Designing a minibinder against a Leptospiraceae transcriptional repressor

The target is a transcriptional repressor from a Leptospiraceae bacterium.

Target sequence: MASQAEKTVSHCIALLREAGLRVTPQRTDIIRLMAGRARRYSVQEVHRSLSKKHPGLSLDTVYRTLNTLARLDIVSRVNLQNTEVVQYEFQDPGHHHHHAICMECGKSICLDECPLPAAFFDSLRRMKFQPEHHAFEVYGRCAACA

Starting binder sequence: DDERLRRALAEAFAPVAREFGIDDPVVAEFIDNLYELIKTYGASVIIEVEIAEEEPGSLRLRLTVRREDGSLAFKLSLKARRIDDQ

Computed backbone of the complex, before any changes:
Amino acid sequence: MASQAEKTVSHCIALLREAGLRVTPQRTDIIRLMAGRARRYSVQEVHRSLSKKHPGLSLDTVYRTLNTLARLDIVSRVNLQNTEVVQYEFQDPGHHHHHAICMECGKSICLDECPLPAAFFDSLRRMKFQPEHHAFEVYGRCAACA
Amino acid sequence: DDERLRRALAEAFAPVAREFGIDDPVVAEFIDNLYELIKTYGASVIIEVEIAEEEPGSLRLRLTVRREDGSLAFKLSLKARRIDDQ
């Protein structure tokens, strides 16, 4: 009955509610768009995709929503050297993400390692901080763009 | 050069270590890991560290390392939530 995409969207909506944030039709449709395809979107691309359904949706609202989603690790923010446009990519909730990213073409690969030692997280817990997520991104040039 | 980079990293992270109560050996291990990553970019990098409480009980750490020309070399981010044991 519910597709995997619908289950993913519902999970993200639950994360918004757990964070005390309002679930609006605009936010729901932004999540649905982002989760429906494995690609990167600029603020302008998201706005263009949804402007017919939400004619009052401003670029600023899309920008603020995407940054809120980034704080919750629902999307990741990608800033490429050869563009001045920040792009956003959907991420599975609750997983840490480590990537090497090509500055020229935007190709990314997953990394298995992170410079934060395990003892770093133990120190946070001793100070009464629960780590929720962390991300490590390395920027370079892929073999094709070298 | 080598010692200058290590000192710069240590100085950038001193406020973080104090804020989170992170022991000196843990800080040293983290600095060594960062140094190994950064040395592939040469002697000149720009290190930016941000620590902020975005919402009550929600703390964010961001490290951004840029090459001398301003381009990104790597980013590290961490989000943590304060817990109450009482």
């Amino acid at each position: 009955m519910a597709s995997q995409a619908e289950k993913t969207v519902s999970h993200c909506i639950a994360l918004l509610r757990e964070a005390g944030l309002r679930v609006t039709p605009q936010r729901t449709d932004i999540i649905r768009l982002m989760a429906g395809r494995a690609r990167r979107y600029s603020v302008q691309e998201v706005h263009r995709s949804l402007s017919k359904k939400h004619p009052g949706l401003s670029l600023d609202t899309v920008y603020r929503t995407l940054n809120t989603l980034a704080r919750l690790d629902i999307v990741s923010r990608v800033n490429l050297q050869n563009t001045e446009v920040v792009q956003y990519e959907f991420q599975d909730p609750g997983h840490h993400h480590h990537h090497a990213i090509c500055m020229e073409c935007g190709k990314s690969i997953c990394l298995d390692e992170c410079p934060l030692p395990a003892a770093f997280f133990d120190s946070l817990r001793r100070m009464k901080f629960q780590p929720e997520h962390h991300a490590f991104e390395v920027y370079g040039r892929c073999a094709a763009c070298a | 050069d080598d010692e200058r980079l290590r000192r710069a990293l240590a100085e950038a992270f001193a406020p973080v270590a104090r804020e989170f109560g992170i022991d000196d050996p843990v800080v040293a291990e983290f600095i060594d890991n960062l140094y190994e990553l950064i040395k592939t970019y040469g002697a000149s990098v720009i290190i930016e560290v941000e620590i902020a409480e975005e919402e009550p009980g929600s703390l964010r750490l961001r490290l951004t390392v840029r090459r001398e020309d301003g381009s990104l070399a790597f980013k590290l981010s961490l989000k943590a939530r304060r817990i109450d044991d009482q």

All structures and binding changes here are computed predictions, not laboratory measurements.

What does V26T+N33P+R60Y do in the binder's second helix and second strand? It is predicted to be neutral, so the starting design remains the current lead. Binder position 26 moves from target Ala119 and Phe120 to Met127. Hydrogen bonds to the target backbone at Pro115 and Arg71 disappear, perhaps offset by the new proline resting against target Pro117 and Phe120.

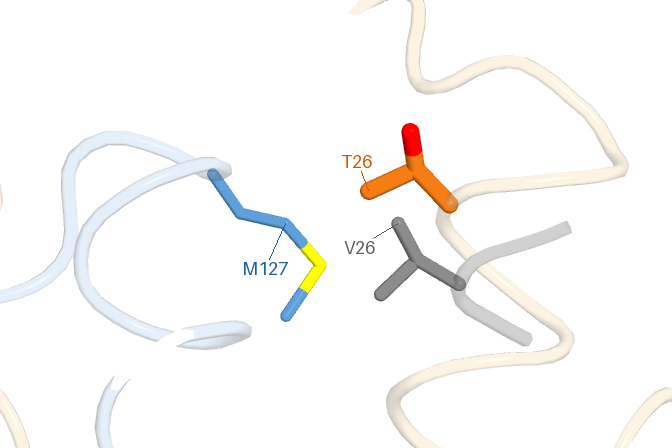
V26T beside target Met127, with the old binder laid onto the new pose, the old side chain gray, the new one orange and the target blue. Only one of the repeated predictions is pictured each time, with dashes for its possible hydrogen bonds; only those that persist from model to model count as bonds in the text.

How does E54A+E55A+S77D fare in the first and third strands? This variant is also predicted to be neutral and is set aside. The binder's glutamates had little contact to lose, and its Asp77 keeps the backbone hydrogen bond to target Ala135.

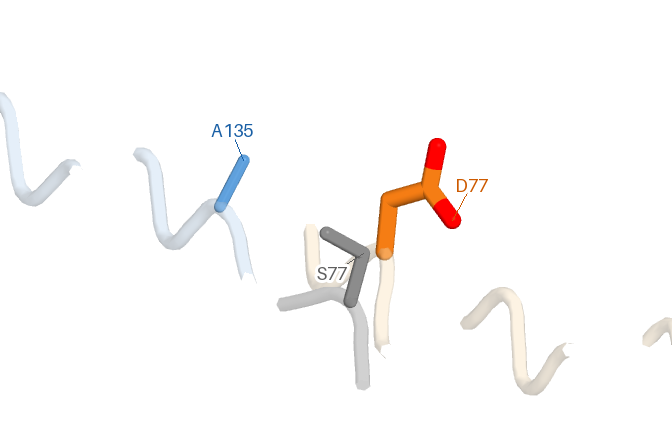
S77D with target Ala135.

What about F20L+E55Q+L76Y? It is predicted to destabilize the complex. In the binder's first helix, the smaller Leu20 loses target Phe129. Binder Tyr76 adds a hydrogen bond to target His134, but may fit poorly beside the nonpolar Leu116 and Phe136 there. No substitution can be blamed individually.

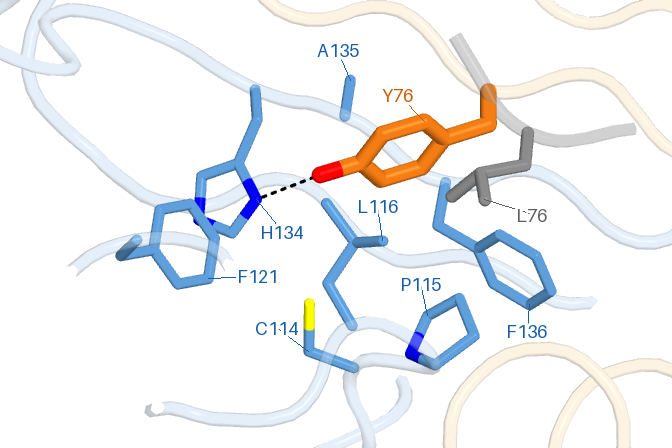
L76Y among target residues including Pro115, Leu116, His134 and Phe136.

What follows from F20H+N33E+L59M, spanning both helices and the second strand? The combination is predicted to be beneficial and becomes the current lead. The pose shifts, and binder position 33 leaves target Pro115 for Ala119, Phe120 and Ser123. Binder His20 and Met59 stay on target Phe129, joined by binder Val16, while the binder's Phe13 and Ile22 reach target Met127. This nonpolar coverage may outweigh a lost salt bridge to target Arg126, although the Met127 contacts also arose in the neutral variants.

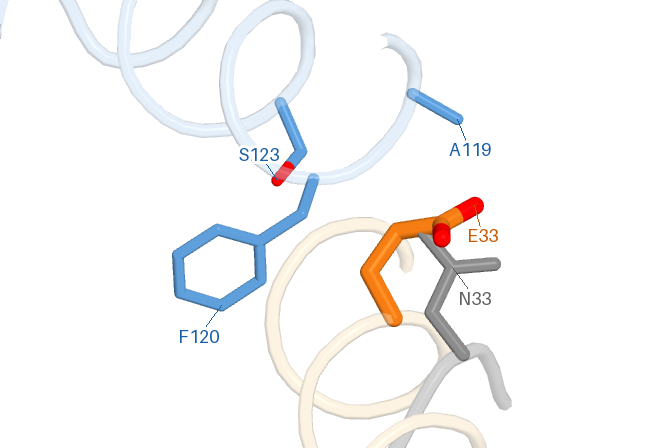
N33E with target Ala119, Phe120 and Ser123, the old binder overlaid on the new pose.

How does the complex respond to V26A+S58I+A73V? The variant is predicted to stabilize it, and all three substitutions are carried forward. Binder Ala26 largely withdraws from target Arg126 and Met127, binder Ile58 has no lasting partner, and binder Val73 retains backbone pairing with target Tyr139. These contacts do not explain the gain. Isoleucine and valine favor strands, so they may steady the binder's sheet.

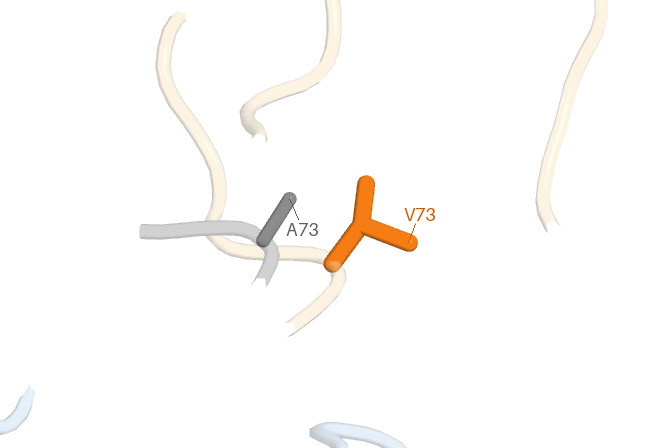
A73V, with no target residue near enough to draw.

Does I83L, just past the third strand, make a difference? The prediction is neutral, and the current lead keeps isoleucine. Both isomers lie against target Lys128 and Gln130 and form the same backbone hydrogen bond to Lys128, suggesting that their different branching matters little here.

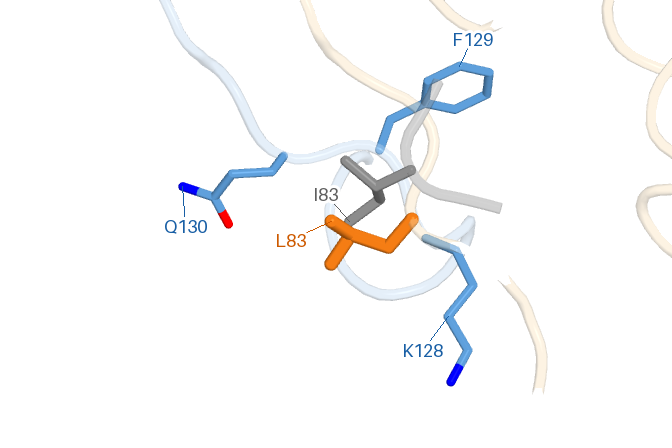
I83L with target Lys128, Phe129 and Gln130.

What happens with the strand substitutions E54I+S77P+K79R? Together they are predicted to be deleterious. Binder Ile54 loses a faint contact with target Arg71, while binder Arg79 adds a hydrogen bond to the backbone of target Leu72. Binder Pro77 still pairs with target Ala135, but proline lacks an amide hydrogen and may strain the strand.

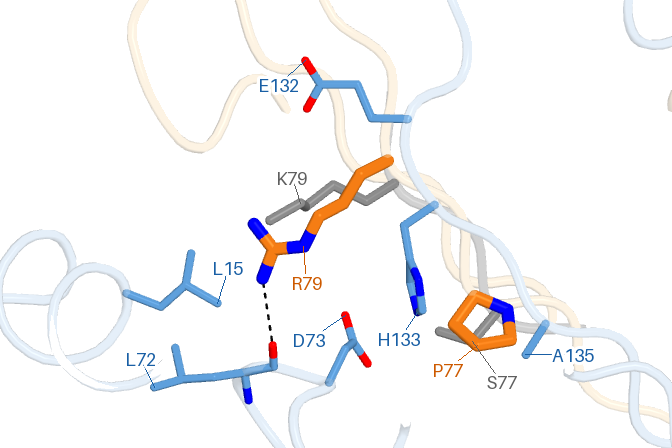
K79R and S77P near target Leu72, Asp73, Glu132, His133 and Ala135.

Where does F30Y+R67M+K75H take the design? It is predicted to destabilize the complex greatly. In the binder's second helix, Tyr30 brings a hydroxyl toward target Phe120, Leu124 and Met127, where burying a polar group may be costly. Binder His75 keeps its backbone pairing but loses the lysine's contact with target Tyr139, and binder Met67 gives up a glancing touch on target Met103.

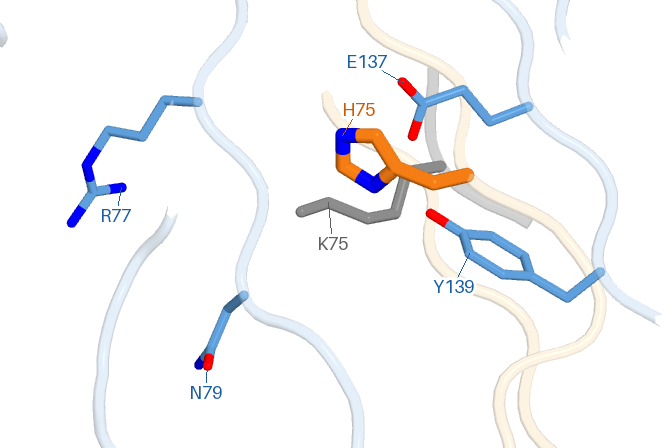
K75H with target Arg77, Asn79, Glu137 and Tyr139.

What does E55A do alone in the first strand? It is predicted to be strongly beneficial and joins the current lead. The glutamate had no persistent contact, whereas alanine brushes target Glu18 and Ala19. Binder Ile58 now settles against target Glu18, and binder Arg60 against target Leu72. Removing bulk and negative charge near Glu18 plausibly lets the sheet approach. The same substitution was part of a neutral variant earlier, so its value seems to depend on the pose or the accompanying substitutions.

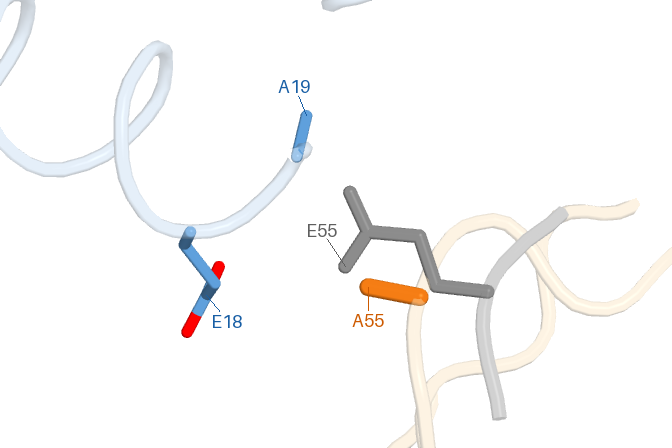
E55A beside target Glu18 and Ala19.

What is the effect of G57R, in the loop before the second strand? It is predicted to be deleterious. Neither residue engages the target consistently, so the contacts offer no explanation. The loop may need a backbone shape that glycine adopts more easily.

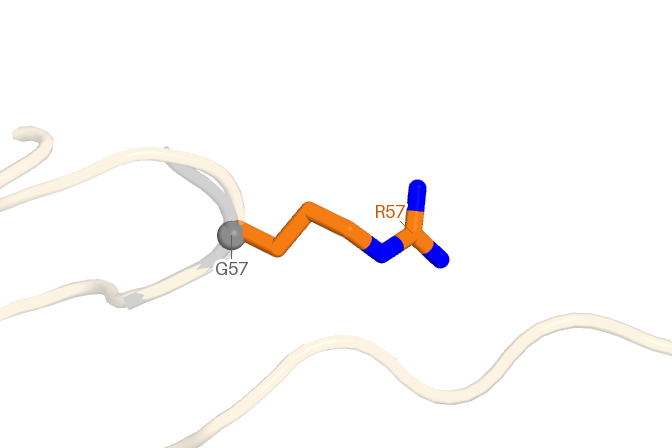
G57R, with no target residue close enough to show.

How about F13M+H20A+L72F, in the first helix and a loop? This variant is predicted to destabilize the complex. Binder Met13 and Ala20 still meet target Met127 and Phe129, respectively, though without rings they may cover them less well. Binder Phe72 only grazes target Tyr139, where leucine sat snugly.

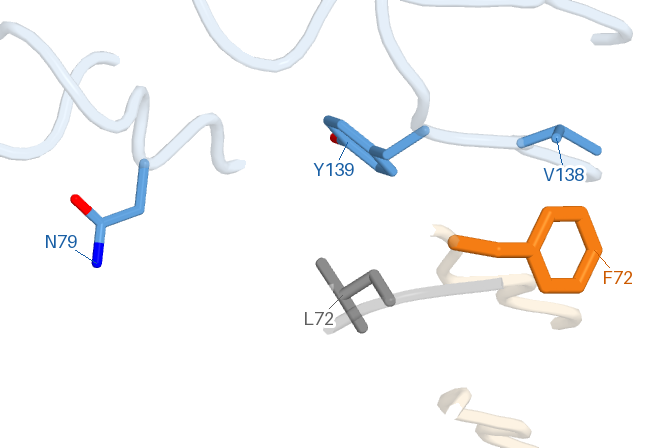
L72F with target Asn79, Val138 and Tyr139.

What comes of I22T+V49L+E54I? It is predicted to be strongly deleterious. In the loop between the binder's helices, the smaller, polar Thr22 loses target Met127, and binder Phe13 and Val16 lose their partners too. That suggests a loosened hydrophobic patch, although the first-strand substitutions, which make little or no target contact, could also contribute.

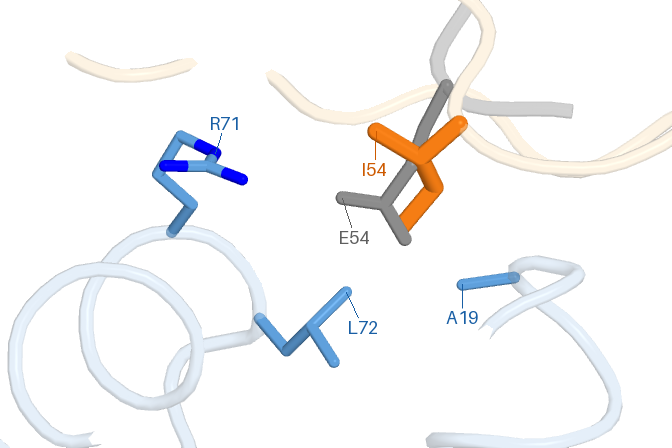
E54I with target Ala19, Arg71 and Leu72.

What if R81E reverses a charge on the third strand? A large destabilization is predicted. Binder Arg81 forms salt bridges with target Glu18 and Glu132, whereas glutamate forfeits them and places like charge beside Glu132. The backbone hydrogen bond to target Gln130 survives, so this lone substitution points to side-chain charge as the cause.

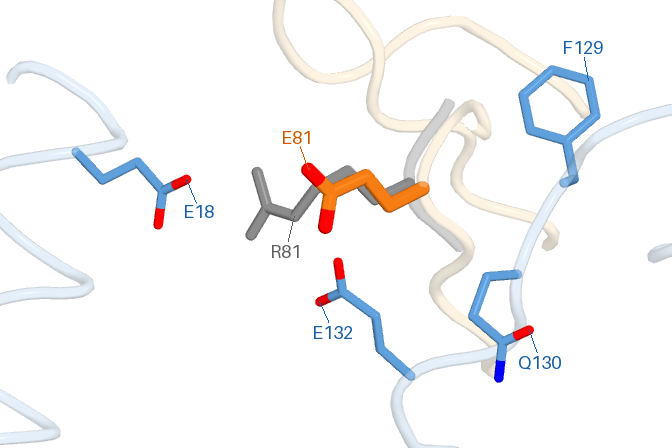
R81E with target Glu18, Phe129, Gln130 and Glu132.

How does E54F+S71F+S77T compare with the current lead? It is predicted to be highly deleterious. Binder Phe54 gains packing against target Leu72, and binder Phe71 against target Gln81, Met103 and Tyr139. However, binder Thr77 lacks the serine's hydrogen bond to target Asp73, and the packing that binder Ile58 and Arg60 gained with E55A disappears. The added bulk may hold the sheet away.

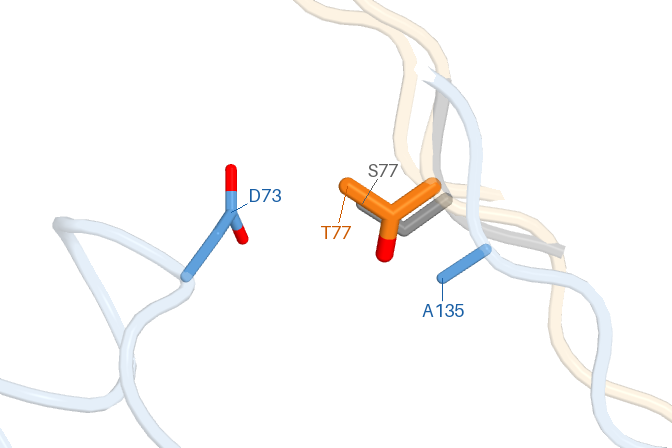
S77T with target Asp73 and Ala135.

What does F74M+K75G+D84Y do to the third strand and tail? It is predicted to destabilize the complex severely. Binder Met74 still meets target Phe136 and Val138, but without an aromatic ring. Binder Gly75 has no side chain to lay against target Tyr139 and probably makes the strand more flexible. In the tail, binder Tyr84 loses a marginal contact with target Lys128.

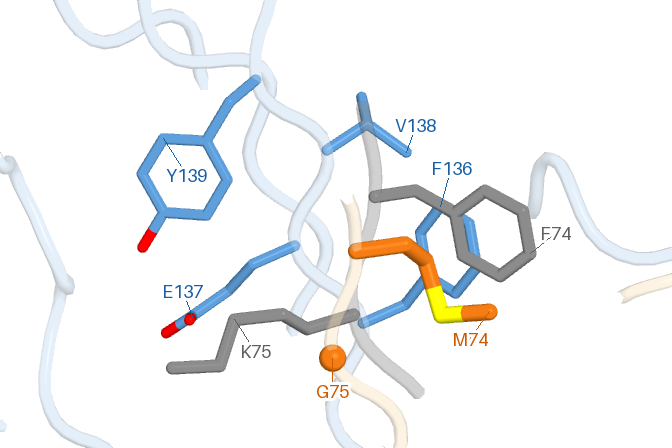
F74M and K75G along target Phe136, Glu137, Val138 and Tyr139.

And E29Q+V73E+A80V? The set is predicted to be deleterious. In the binder's second helix, uncharged Gln29 cannot keep the salt bridge to target Arg126, while binder Glu73 preserves its backbone pairing. Binder Val80 reaches beyond target Phe129 to Leu124, Gln130 and Pro131, yet binder Phe13 and Val16 disengage, which may signal crowding.

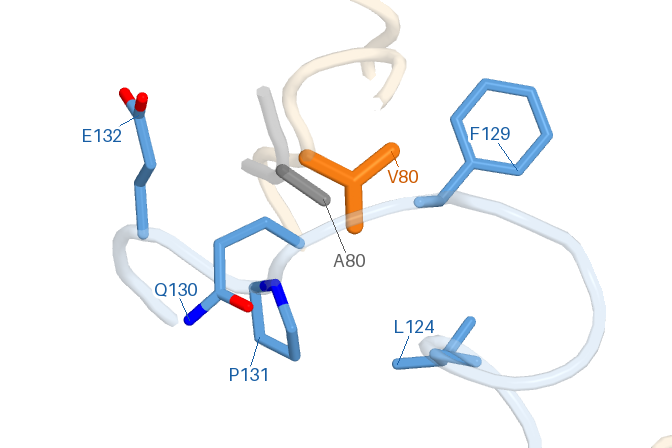
A80V among target Leu124, Phe129, Gln130, Pro131 and Glu132.

What results from L37F+E54D+K79I? The variant is predicted to be strongly deleterious. Binder Phe37 spreads from target Leu116 onto Pro115, Pro117 and Phe136, and the shorter binder Asp54 falls out of contact. Binder Ile79 keeps its backbone pairing but loses salt bridges to target Glu18 and Glu132, a likely cost given the result for R81E.

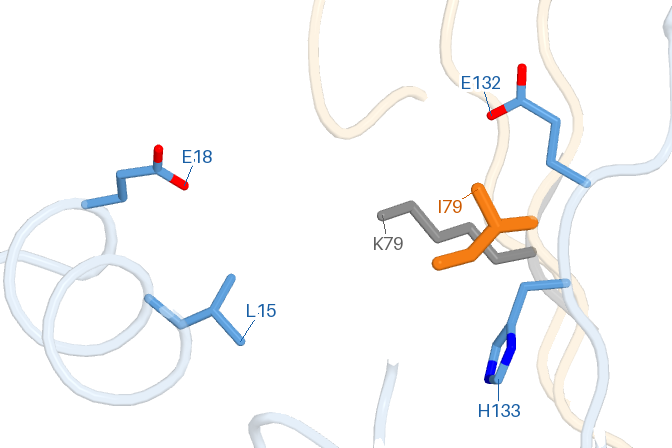
K79I with target Leu15, Glu18, Glu132 and His133.

How does E54I+K79R+R82K turn out? It is predicted to destabilize the complex. Binder Arg79 remains positive, but lies against target Leu15 and His133 without the lysine's salt bridges, so geometry may matter alongside charge. Binder Ile54 takes up target Leu72 as binder Arg60 loses both that residue and its salt bridge to target Asp73. Binder Lys82 keeps target Phe129 and adds Lys128.

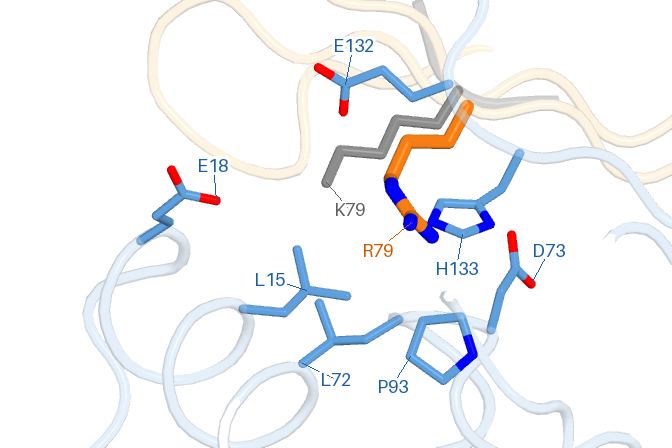
K79R near target Leu15, Glu18, Glu132 and His133.

What does R62Y change on the second strand? It is predicted to be deleterious. Despite their like charges, binder Arg62 rests against target Arg71 and hydrogen bonds to its backbone. Tyrosine merely skims target Ser76 and Arg77, and binder Ile58, Arg60 and Ser77 also lose contacts. Those losses apparently outweigh any relief from repulsion.

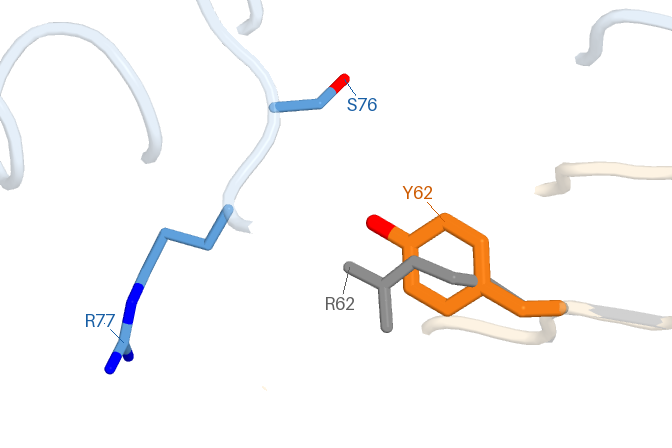
R62Y with target Ser76 and Arg77, the old binder superimposed on the new pose.

The best design overall carries F20H+V26A+N33E+E55A+S58I+L59M+A73V. It is predicted to form a much more stable complex than the starting design, and its interface is modelled with confidence.

Final binder sequence: DDERLRRALAEAFAPVAREHGIDDPAVAEFIDELYELIKTYGASVIIEVEIAEEAPGIMRLRLTVRREDGSLVFKLSLKARRIDDQ

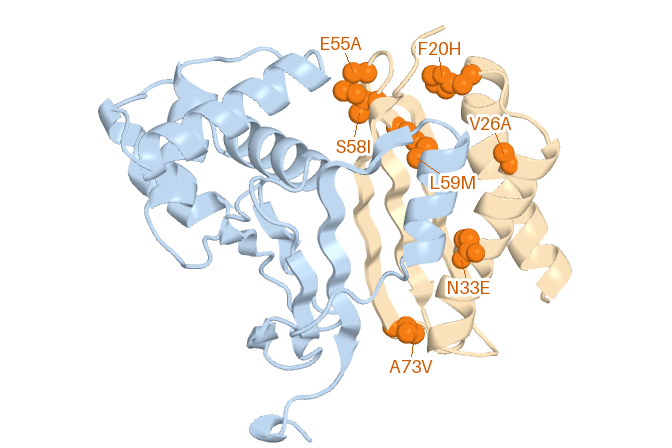
The whole final complex, with the target pale blue, the binder pale orange and the side chains that differ from the start as orange spheres.

The predictions favor a binder whose residues 73 to 83 pair backbone to backbone with the target from Tyr139 to Lys128. Nonpolar side chains support this pairing: binder Leu37, Phe74 and Leu76 cover the patch of target Leu116, Phe136 and Val138, while binder Phe13, Ile22, Phe30 and Leu78 cover that of target Phe120, Leu124 and Met127. Binder Val16, His20, Met59 and a small Ala80 surround target Phe129, and binder Leu72 and Lys75 lie against target Tyr139.

They also favor binder Arg81 and, less certainly, Lys79 facing target Glu18 and Glu132, with binder Glu29 opposite target Arg126. Single substitutions give the clearest support for a small, uncharged Ala55, a flexible Gly57, and arginines at binder positions 62 and 81. The predictions argue against negative charge near target Glu18 and Glu132. On the weaker evidence of combined substitutions, they also disfavor proline or glycine in the pairing strand, hydroxyl groups at binder positions 22, 30 and 76, and extra bulk that gains contacts at the expense of existing ones.